# Substitutions in a nanobody modelled against a bacterial protein-tyrosine-phosphatase

Target phosphatase: MKDFMKRFHILVVCTGNICRSPMAERMLQHFMPEHFKEIVTVSSAGTDALHGNQATAFAVQAMKLYGIDISDHRARRLNRSMVAEADLILAMEQYHLKIIRVMKLFAAGKAHLLNRFDNSRKPCGVPDPMGGGLDLYTESAKLIHNCLEGFYVYLEERIDA

Starting nanobody, numbered sequentially along the chain: QVQLVESGGGLVQAGGSLTLSCVASGRTISDFAMGWFRQAPGKEREFVAAIRGSRRLTNYADSVKGRFTISRDDAKNTVYLQMNSLKPEETAVYYCAANEDGGLGVLEEFYDYWGQGTQVTVSS

Predicted complex (target, then binder):
Amino acid sequence: MKDFMKRFHILVVCTGNICRSPMAERMLQHFMPEHFKEIVTVSSAGTDALHGNQATAFAVQAMKLYGIDISDHRARRLNRSMVAEADLILAMEQYHLKIIRVMKLFAAGKAHLLNRFDNSRKPCGVPDPMGGGLDLYTESAKLIHNCLEGFYVYLEERIDA
Amino acid sequence: QVQLVESGGGLVQAGGSLTLSCVASGRTISDFAMGWFRQAPGKEREFVAAIRGSRRLTNYADSVKGRFTISRDDAKNTVYLQMNSLKPEETAVYYCAANEDGGLGVLEEFYDYWGQGTQVTVSS
């Protein structure tokens, strides 16, 4: 019997894949518990992304506050193949969840709002900082950061089950 | 008010190991992000590592990743920094710091409370 390395793929989804989802993707990778780094992979895409676009300058700056460099990020347009291949999908807003459901009927069971995992009583979704100043991007990064601990608890339970 | 007291510094040969401790008093630190910074002579204080909660959410400077491990013991209100494969350029005063907001940011301005530091000297 072949000994396969089990892979668990997380897909992060926002609209443009230049602000929120690149920040969330790279935070998830950066803070990933060591025992998951060999078996868990993370990517991101946008429902209306322009392929190859860089992360916005403010997203790059906001992530430096955590020591994370996302300047090499390149945007991808979300497609049905990405949705089908992901084991888990994390969306920024309810709108993204609706698009994912339309793309793949059974994806609803593996798709969640990222801020579902924030242990504080924060509003729904991670608001789009596009068009705002650095402070809005910094706020978005903080909201994403606050979701990580709860998400990794969920991930432990999901993978061990 | 939170007081932070570092210990465990000293002289160690290059390639050697050392464990730093930071005991907090005044308040329980279970909800804080706890971090280590260091300041080499003539240089700005720089981020080394930080940890939030008992769930091992951690952040490390690139220069120490894989060699240093931050950990905490909430029952003892204590944070540790295990330093392996030490290099001469890591000679510095090491400071324990606490961020009441719980974020793992890398800038010293995020940290509300600071210890007085402990000297680590790595000889070649």

The structures and binding effects described here, however reasonable they appear, were computed rather than measured.

## Step 1: R55L/G105L

Binder Arg55, in CDR2, lay against target Glu149 and Val153 and formed a salt bridge with the glutamate, while Gly105, in CDR3, grazed target Leu65 and Tyr66. Computed binding went up, making this variant the parent. Leu55 added target Tyr152 to its contacts, Leu105 settled against Leu65 and Tyr66, and the binder's Ser54 backbone gained a hydrogen bond to Glu149. Burying more nonpolar surface probably outweighed the lost salt bridge, though neither leucine was tested alone.

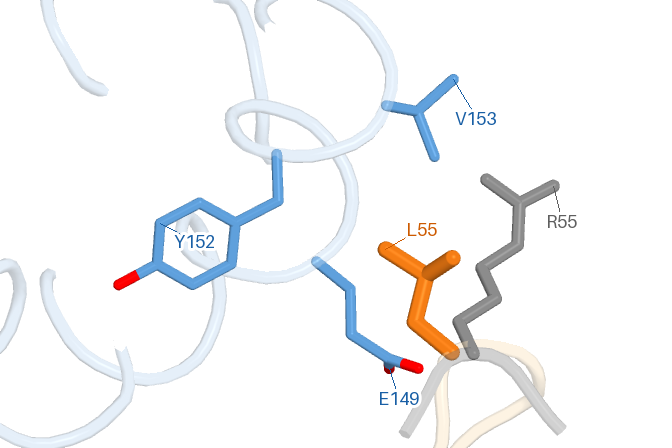
R55L beside target Glu149, Tyr152 and Val153, with the old side chain gray, the new one orange and target residues blue. Throughout, dashed lines are the polar contacts of just the one model drawn; the text counts only contacts that most of the models share.

## Step 2: R52Q/G102L

The parent's Arg52 (CDR2) hydrogen-bonded to target His145 and paired with Glu149, and its Gly102 (CDR3) brushed His145. The substitutions lowered computed binding. Gln52 kept only the hydrogen bond, and Leu102 gained no real contact. Either the missing salt bridge in this parent or the added bulk at 102 could have been responsible.

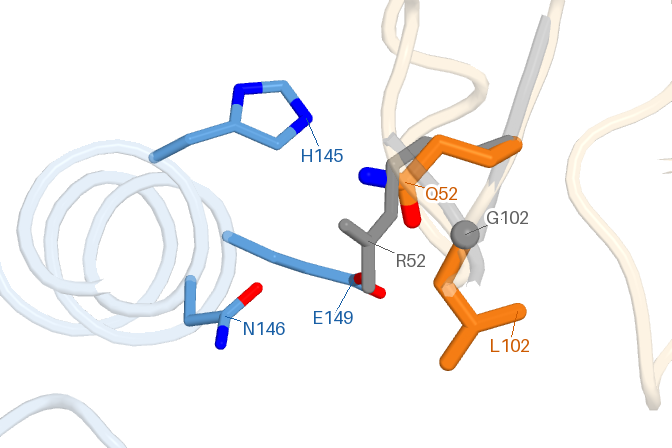
R52Q/G102L near target His145, Asn146 and Glu149.

## Step 3: N59S/L104M

Binder Asn59 (CDR2) hydrogen-bonded to target His30 and the Tyr66 backbone and rested on Phe31. Leu104 (CDR3) lay against Phe31 and His145, its backbone bonding to the histidine. Computed binding went down sharply. Ser59 retained only His30 and Met104 only Phe31, while Leu55 stopped packing against target Glu149. Serine was probably too short to bridge these neighbours, and flexible methionine may have fitted less snugly.

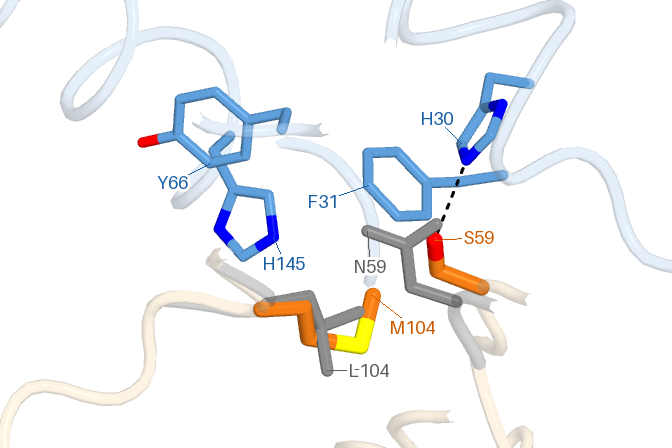
N59S/L104M with target His30, Phe31, Tyr66 and His145.

## Step 4: N59Y/G102Y

Tyrosine replaced both Asn59, which linked target His30, Phe31 and Tyr66, and Gly102, at the edge of target His145. A large fall in computed binding followed. The variant could not be placed reliably, perhaps because one or both rings lacked room.

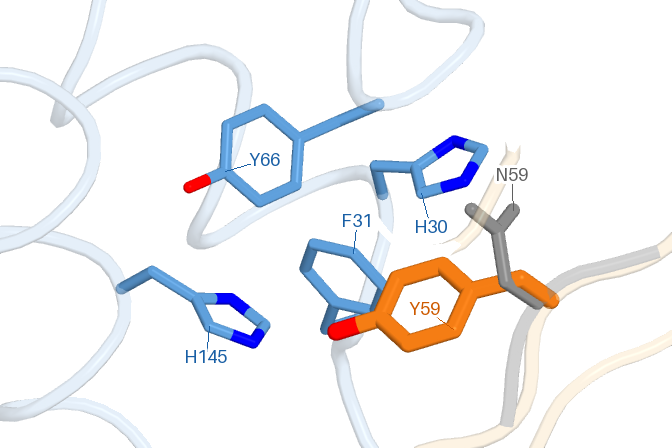
N59Y, superposed on the parent's pose, with target His30, Phe31, Tyr66 and His145.

## Step 5: L104Y

Here only Leu104 changed, the binder residue lying against target Phe31 and His145. This was enough to send computed binding far down, and no dependable pose emerged. The site likely suited a compact aliphatic side chain better than a long, rigid phenol.

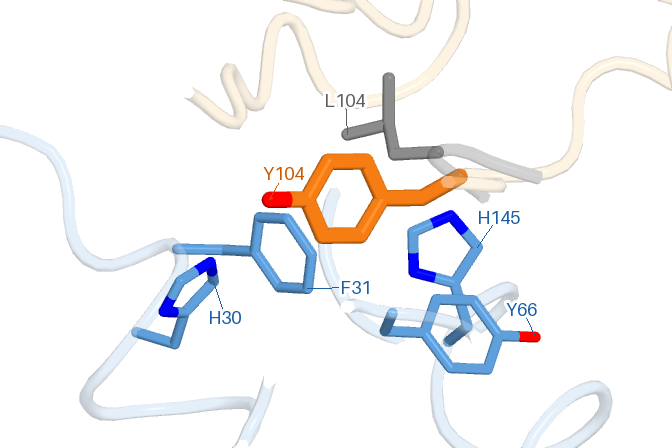
L104Y, overlaid on the parent's pose, among target His30, Phe31, Tyr66 and His145.

## Step 6: N59Y/G102R

Asn59, with its bonds to target His30 and Tyr66, again became tyrosine, and Gly102, near target His145, became arginine. Computed binding dropped steeply, and the pose was uncertain. The substitution shared with step 4 cast suspicion on Tyr59, although both variants also enlarged position 102.

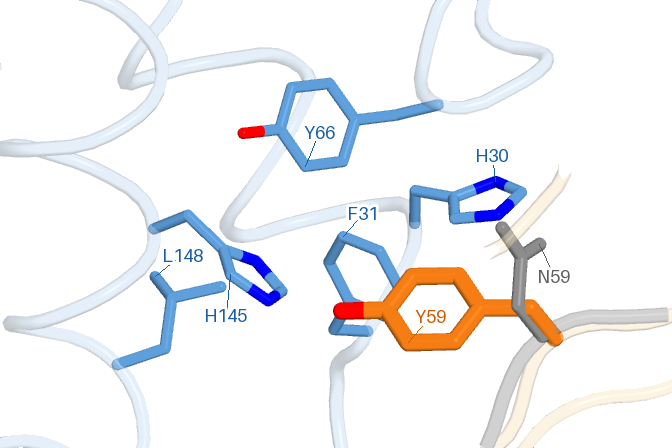
N59Y, placed in the parent's pose, with target His30, Phe31, Tyr66, His145 and Leu148.

## Step 7: G53R

Binder Gly53 (CDR2) made only glancing contact with target Glu149. With arginine there, computed binding went down. Arg53 found no lasting partner, and the Ser54 backbone lost its bond to Glu149, although binder Arg52 and Asp101 gained packing against target His145 and Lys142, respectively. Glycine may have permitted a loop shape that presented the neighbouring backbone to the glutamate.

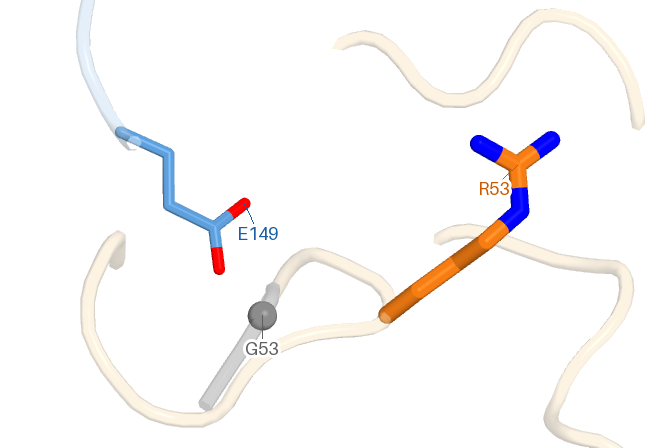
G53R beside target Glu149.

## Step 8: G53N/G102Y

The binder's Gly53 and Gly102 lightly touched target Glu149 and His145, respectively. Replacing both brought computed binding down heavily and left no trustworthy pose. Crowding or loop strain at either site was a plausible cause.

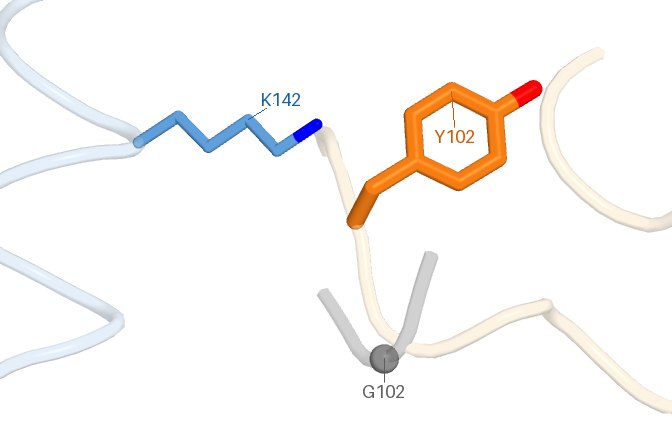
G102Y, superposed on the parent's pose, near target Lys142.

## Step 9: L107P

In the parent, Leu107 (CDR3) scarcely reached target Leu65. Proline raised computed binding, and the variant became the new parent. Pro107 packed against Leu65, while binder Val106 gave up its contact with target Gly67. The ring probably supplied a close nonpolar fit and may also have stiffened the loop.

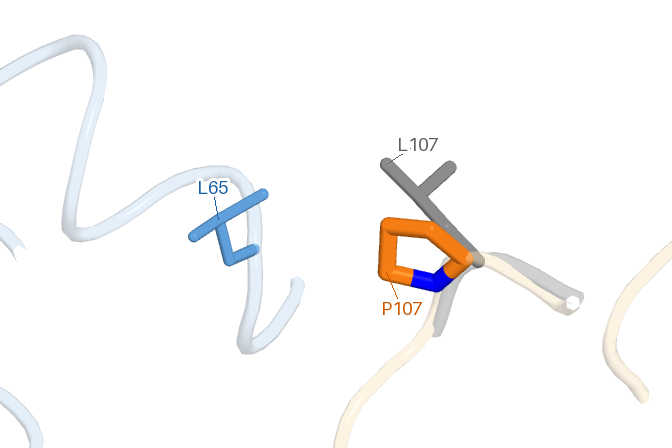
L107P against target Leu65.

## Step 10: G53Y/L105V

Binder Gly53 skimmed target Glu149, and Leu105 covered target Leu65 and Tyr66. Computed binding declined. Tyr53 added no firm contact, Val105 packed against Tyr66 alone, and the backbones of binder Ser54 and Leu55 lost their bonds to Glu149. Valine seemed too short, and the disturbance in CDR2 echoed step 7.

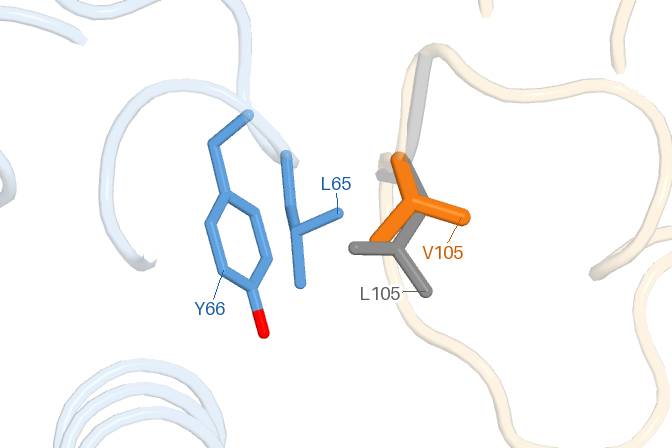
L105V with target Leu65 and Tyr66.

## Step 11: R52V/S54R

By now binder Arg52 only brushed target His145, Asn146 and Glu149, while Ser54 (CDR2) bonded to Glu149 through both backbone and side chain. Computed binding rose, and this variant took over as parent. Val52 had no persistent contact, Arg54 kept just the backbone bond, and Leu104 ceased packing against His145. These contacts did not explain the gain, though Arg54 may have preserved a favourable positive charge near Glu149.

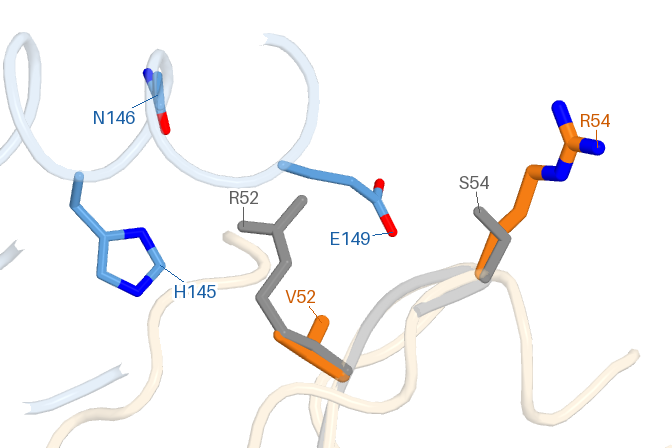
R52V/S54R near target His145, Asn146 and Glu149.

## Step 12: N99D/F110K

Within CDR3, Asn99 had no regular target partner and Phe110 rested on target Leu65. Computed binding went down by a wide margin. Asp99 remained unengaged and Lys110 hardly reached Leu65. Binder Leu104 exchanged its backbone bond to target His145 for packing, and the Gly103 backbone bonded there instead. Lysine was probably a poor cover for a nonpolar patch, although Asp99 may also have disturbed the loop.

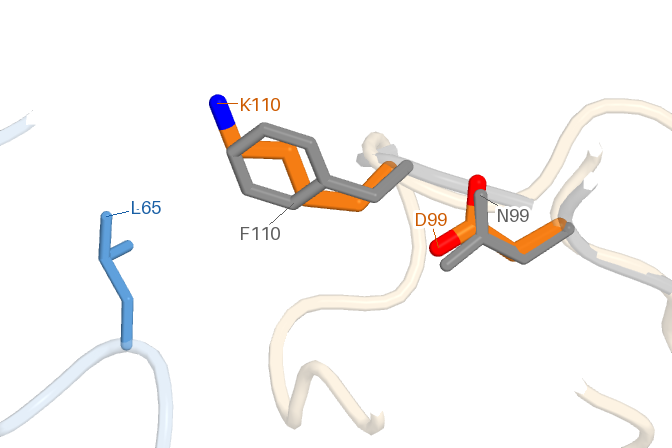
N99D/F110K with target Leu65.

## Step 13: G103L/F110K

Lysine again replaced Phe110, the partner of target Leu65, while leucine replaced Gly103 (CDR3), which grazed target His145. The result was much lower computed binding, with no credible pose. Loss of the aromatic ring was again a likely factor, but Leu103 could have contributed.

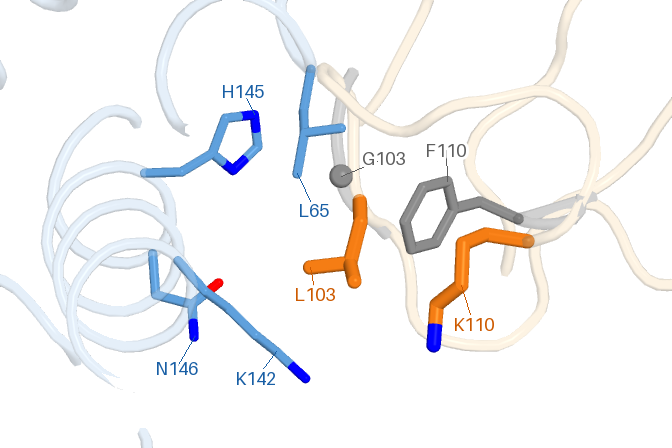
G103L/F110K, overlaid on the parent's pose, with target Leu65, Lys142, His145 and Asn146.

## Step 14: L105E/F110W

Binder Leu105 and Phe110 both lay on target Leu65, with Leu105 also meeting Tyr66. Computed binding fell drastically. The nanobody shifted position, and neither new residue held a stable contact. Burying a carboxylate at this nonpolar patch would be costly, and tryptophan may have been too large.

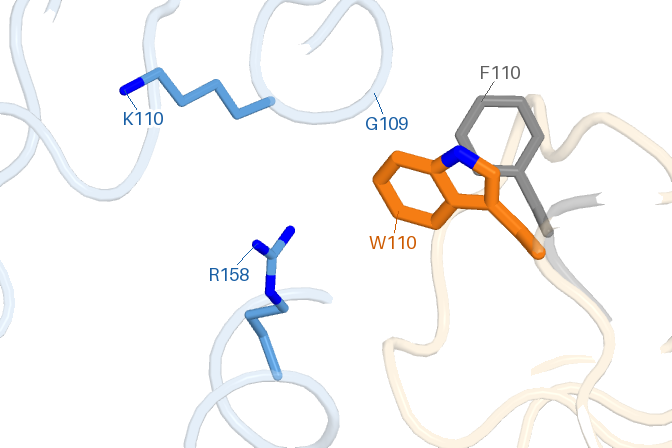
F110W, with the parent superposed on the new pose, near target Gly109, Lys110 and Arg158.

## Step 15: G103N/P107A

Binder Gly103 sat at the fringe of target His145, and Pro107 pressed against target Leu65. Computed binding stayed about level, so the parent was retained. Asn103 hydrogen-bonded to target Tyr66, His145 and Asn146 and packed against Tyr66, Lys142 and His145. Val106 regained target Gly67, but Ala107 made only faint contact with Leu65. Gains at one position may have offset losses at the other.

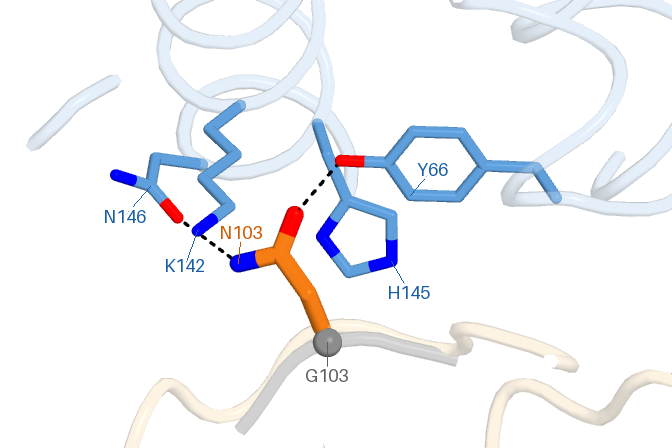
G103N among target Tyr66, Lys142, His145 and Asn146.

## Step 16: R54H/L104T

The backbones of binder Arg54 and Leu104 bonded to target Glu149 and His145, respectively, and the leucine rested on target Phe31. Together the substitutions drove computed binding far down. Both bonds survived, His54 and Thr104 packed against those same partners, and binder Leu57 reached target Leu148, yet position 104 lost Phe31. Threonine was probably too small and polar, though losing the charge at 54 may also have counted.

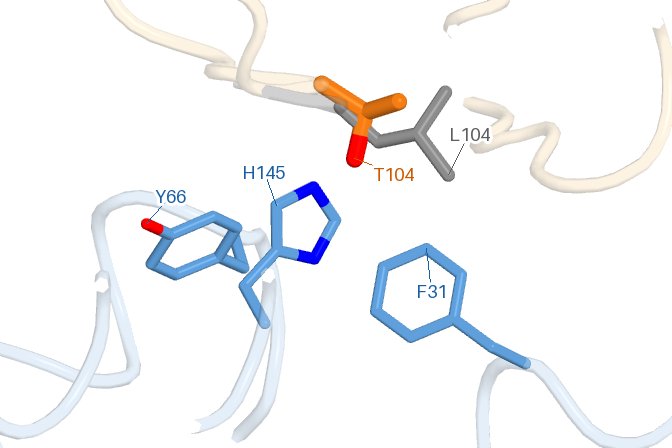
L104T with target Phe31, Tyr66 and His145.

## Step 17: R54I/G102P

The parent's Arg54 held target Glu149 through its backbone, and Gly102 just met target His145. Computed binding went down. Ile54 and Pro102 made the same contacts as before, leaving the decline unexplained, although lost charge or a constrained loop was possible.

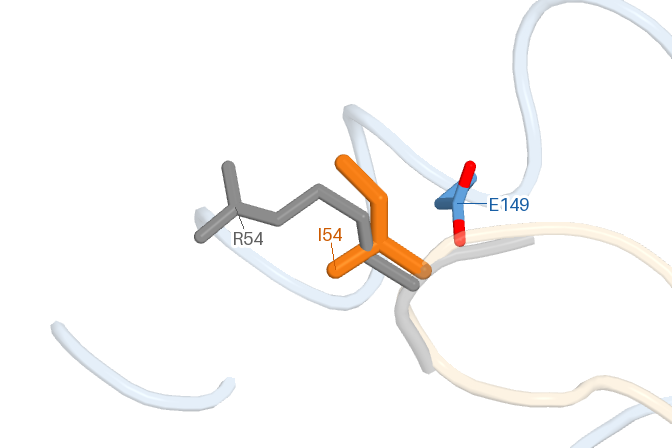
R54I beside target Glu149.

## The final design and the target's preferences

The best design, from step 11, carried R52V/S54R/R55L/G105L/L107P. Its computed binding was far above that of the starting nanobody, and its interface was predicted with confidence.

Final sequence: QVQLVESGGGLVQAGGSLTLSCVASGRTISDFAMGWFRQAPGKEREFVAAIVGRLRLTNYADSVKGRFTISRDDAKNTVYLQMNSLKPEETAVYYCAANEDGGLLVPEEFYDYWGQGTQVTVSS

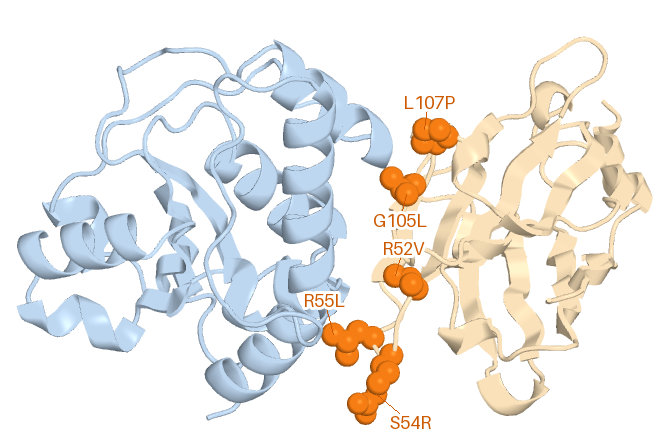
The whole final complex, with the target pale blue, the binder pale orange and side chains that differ from the start shown as orange spheres.

The predictions favoured nonpolar cover on two target patches. Binder Leu55 and Leu57 lay on the helix around Tyr152, while Leu105, Val106, Pro107 and Phe110 gathered on Leu65, with the first two also reaching Tyr66. At target Phe31, the preferred partners were a small amide, Asn59, which also bonded to His30 and Tyr66, and a branched aliphatic residue, Leu104.

Polar anchoring came largely from the binder's backbone: positions 54 and 55 bonded to target Glu149, 104 to His145 and 106 to Leu65. Binder Asp101 added a salt bridge to target Lys142, whereas framework Lys65 sat near the like charge of target Lys37, an untested possible liability.

The predictions argued against replacing binder Gly53 or Gly102, putting aromatic rings at 59 or 104, shortening those side chains, or bringing charges onto the target's Leu65 patch. Of these changes, only G53R and L104Y were tested alone, so the other cautions rested on paired substitutions.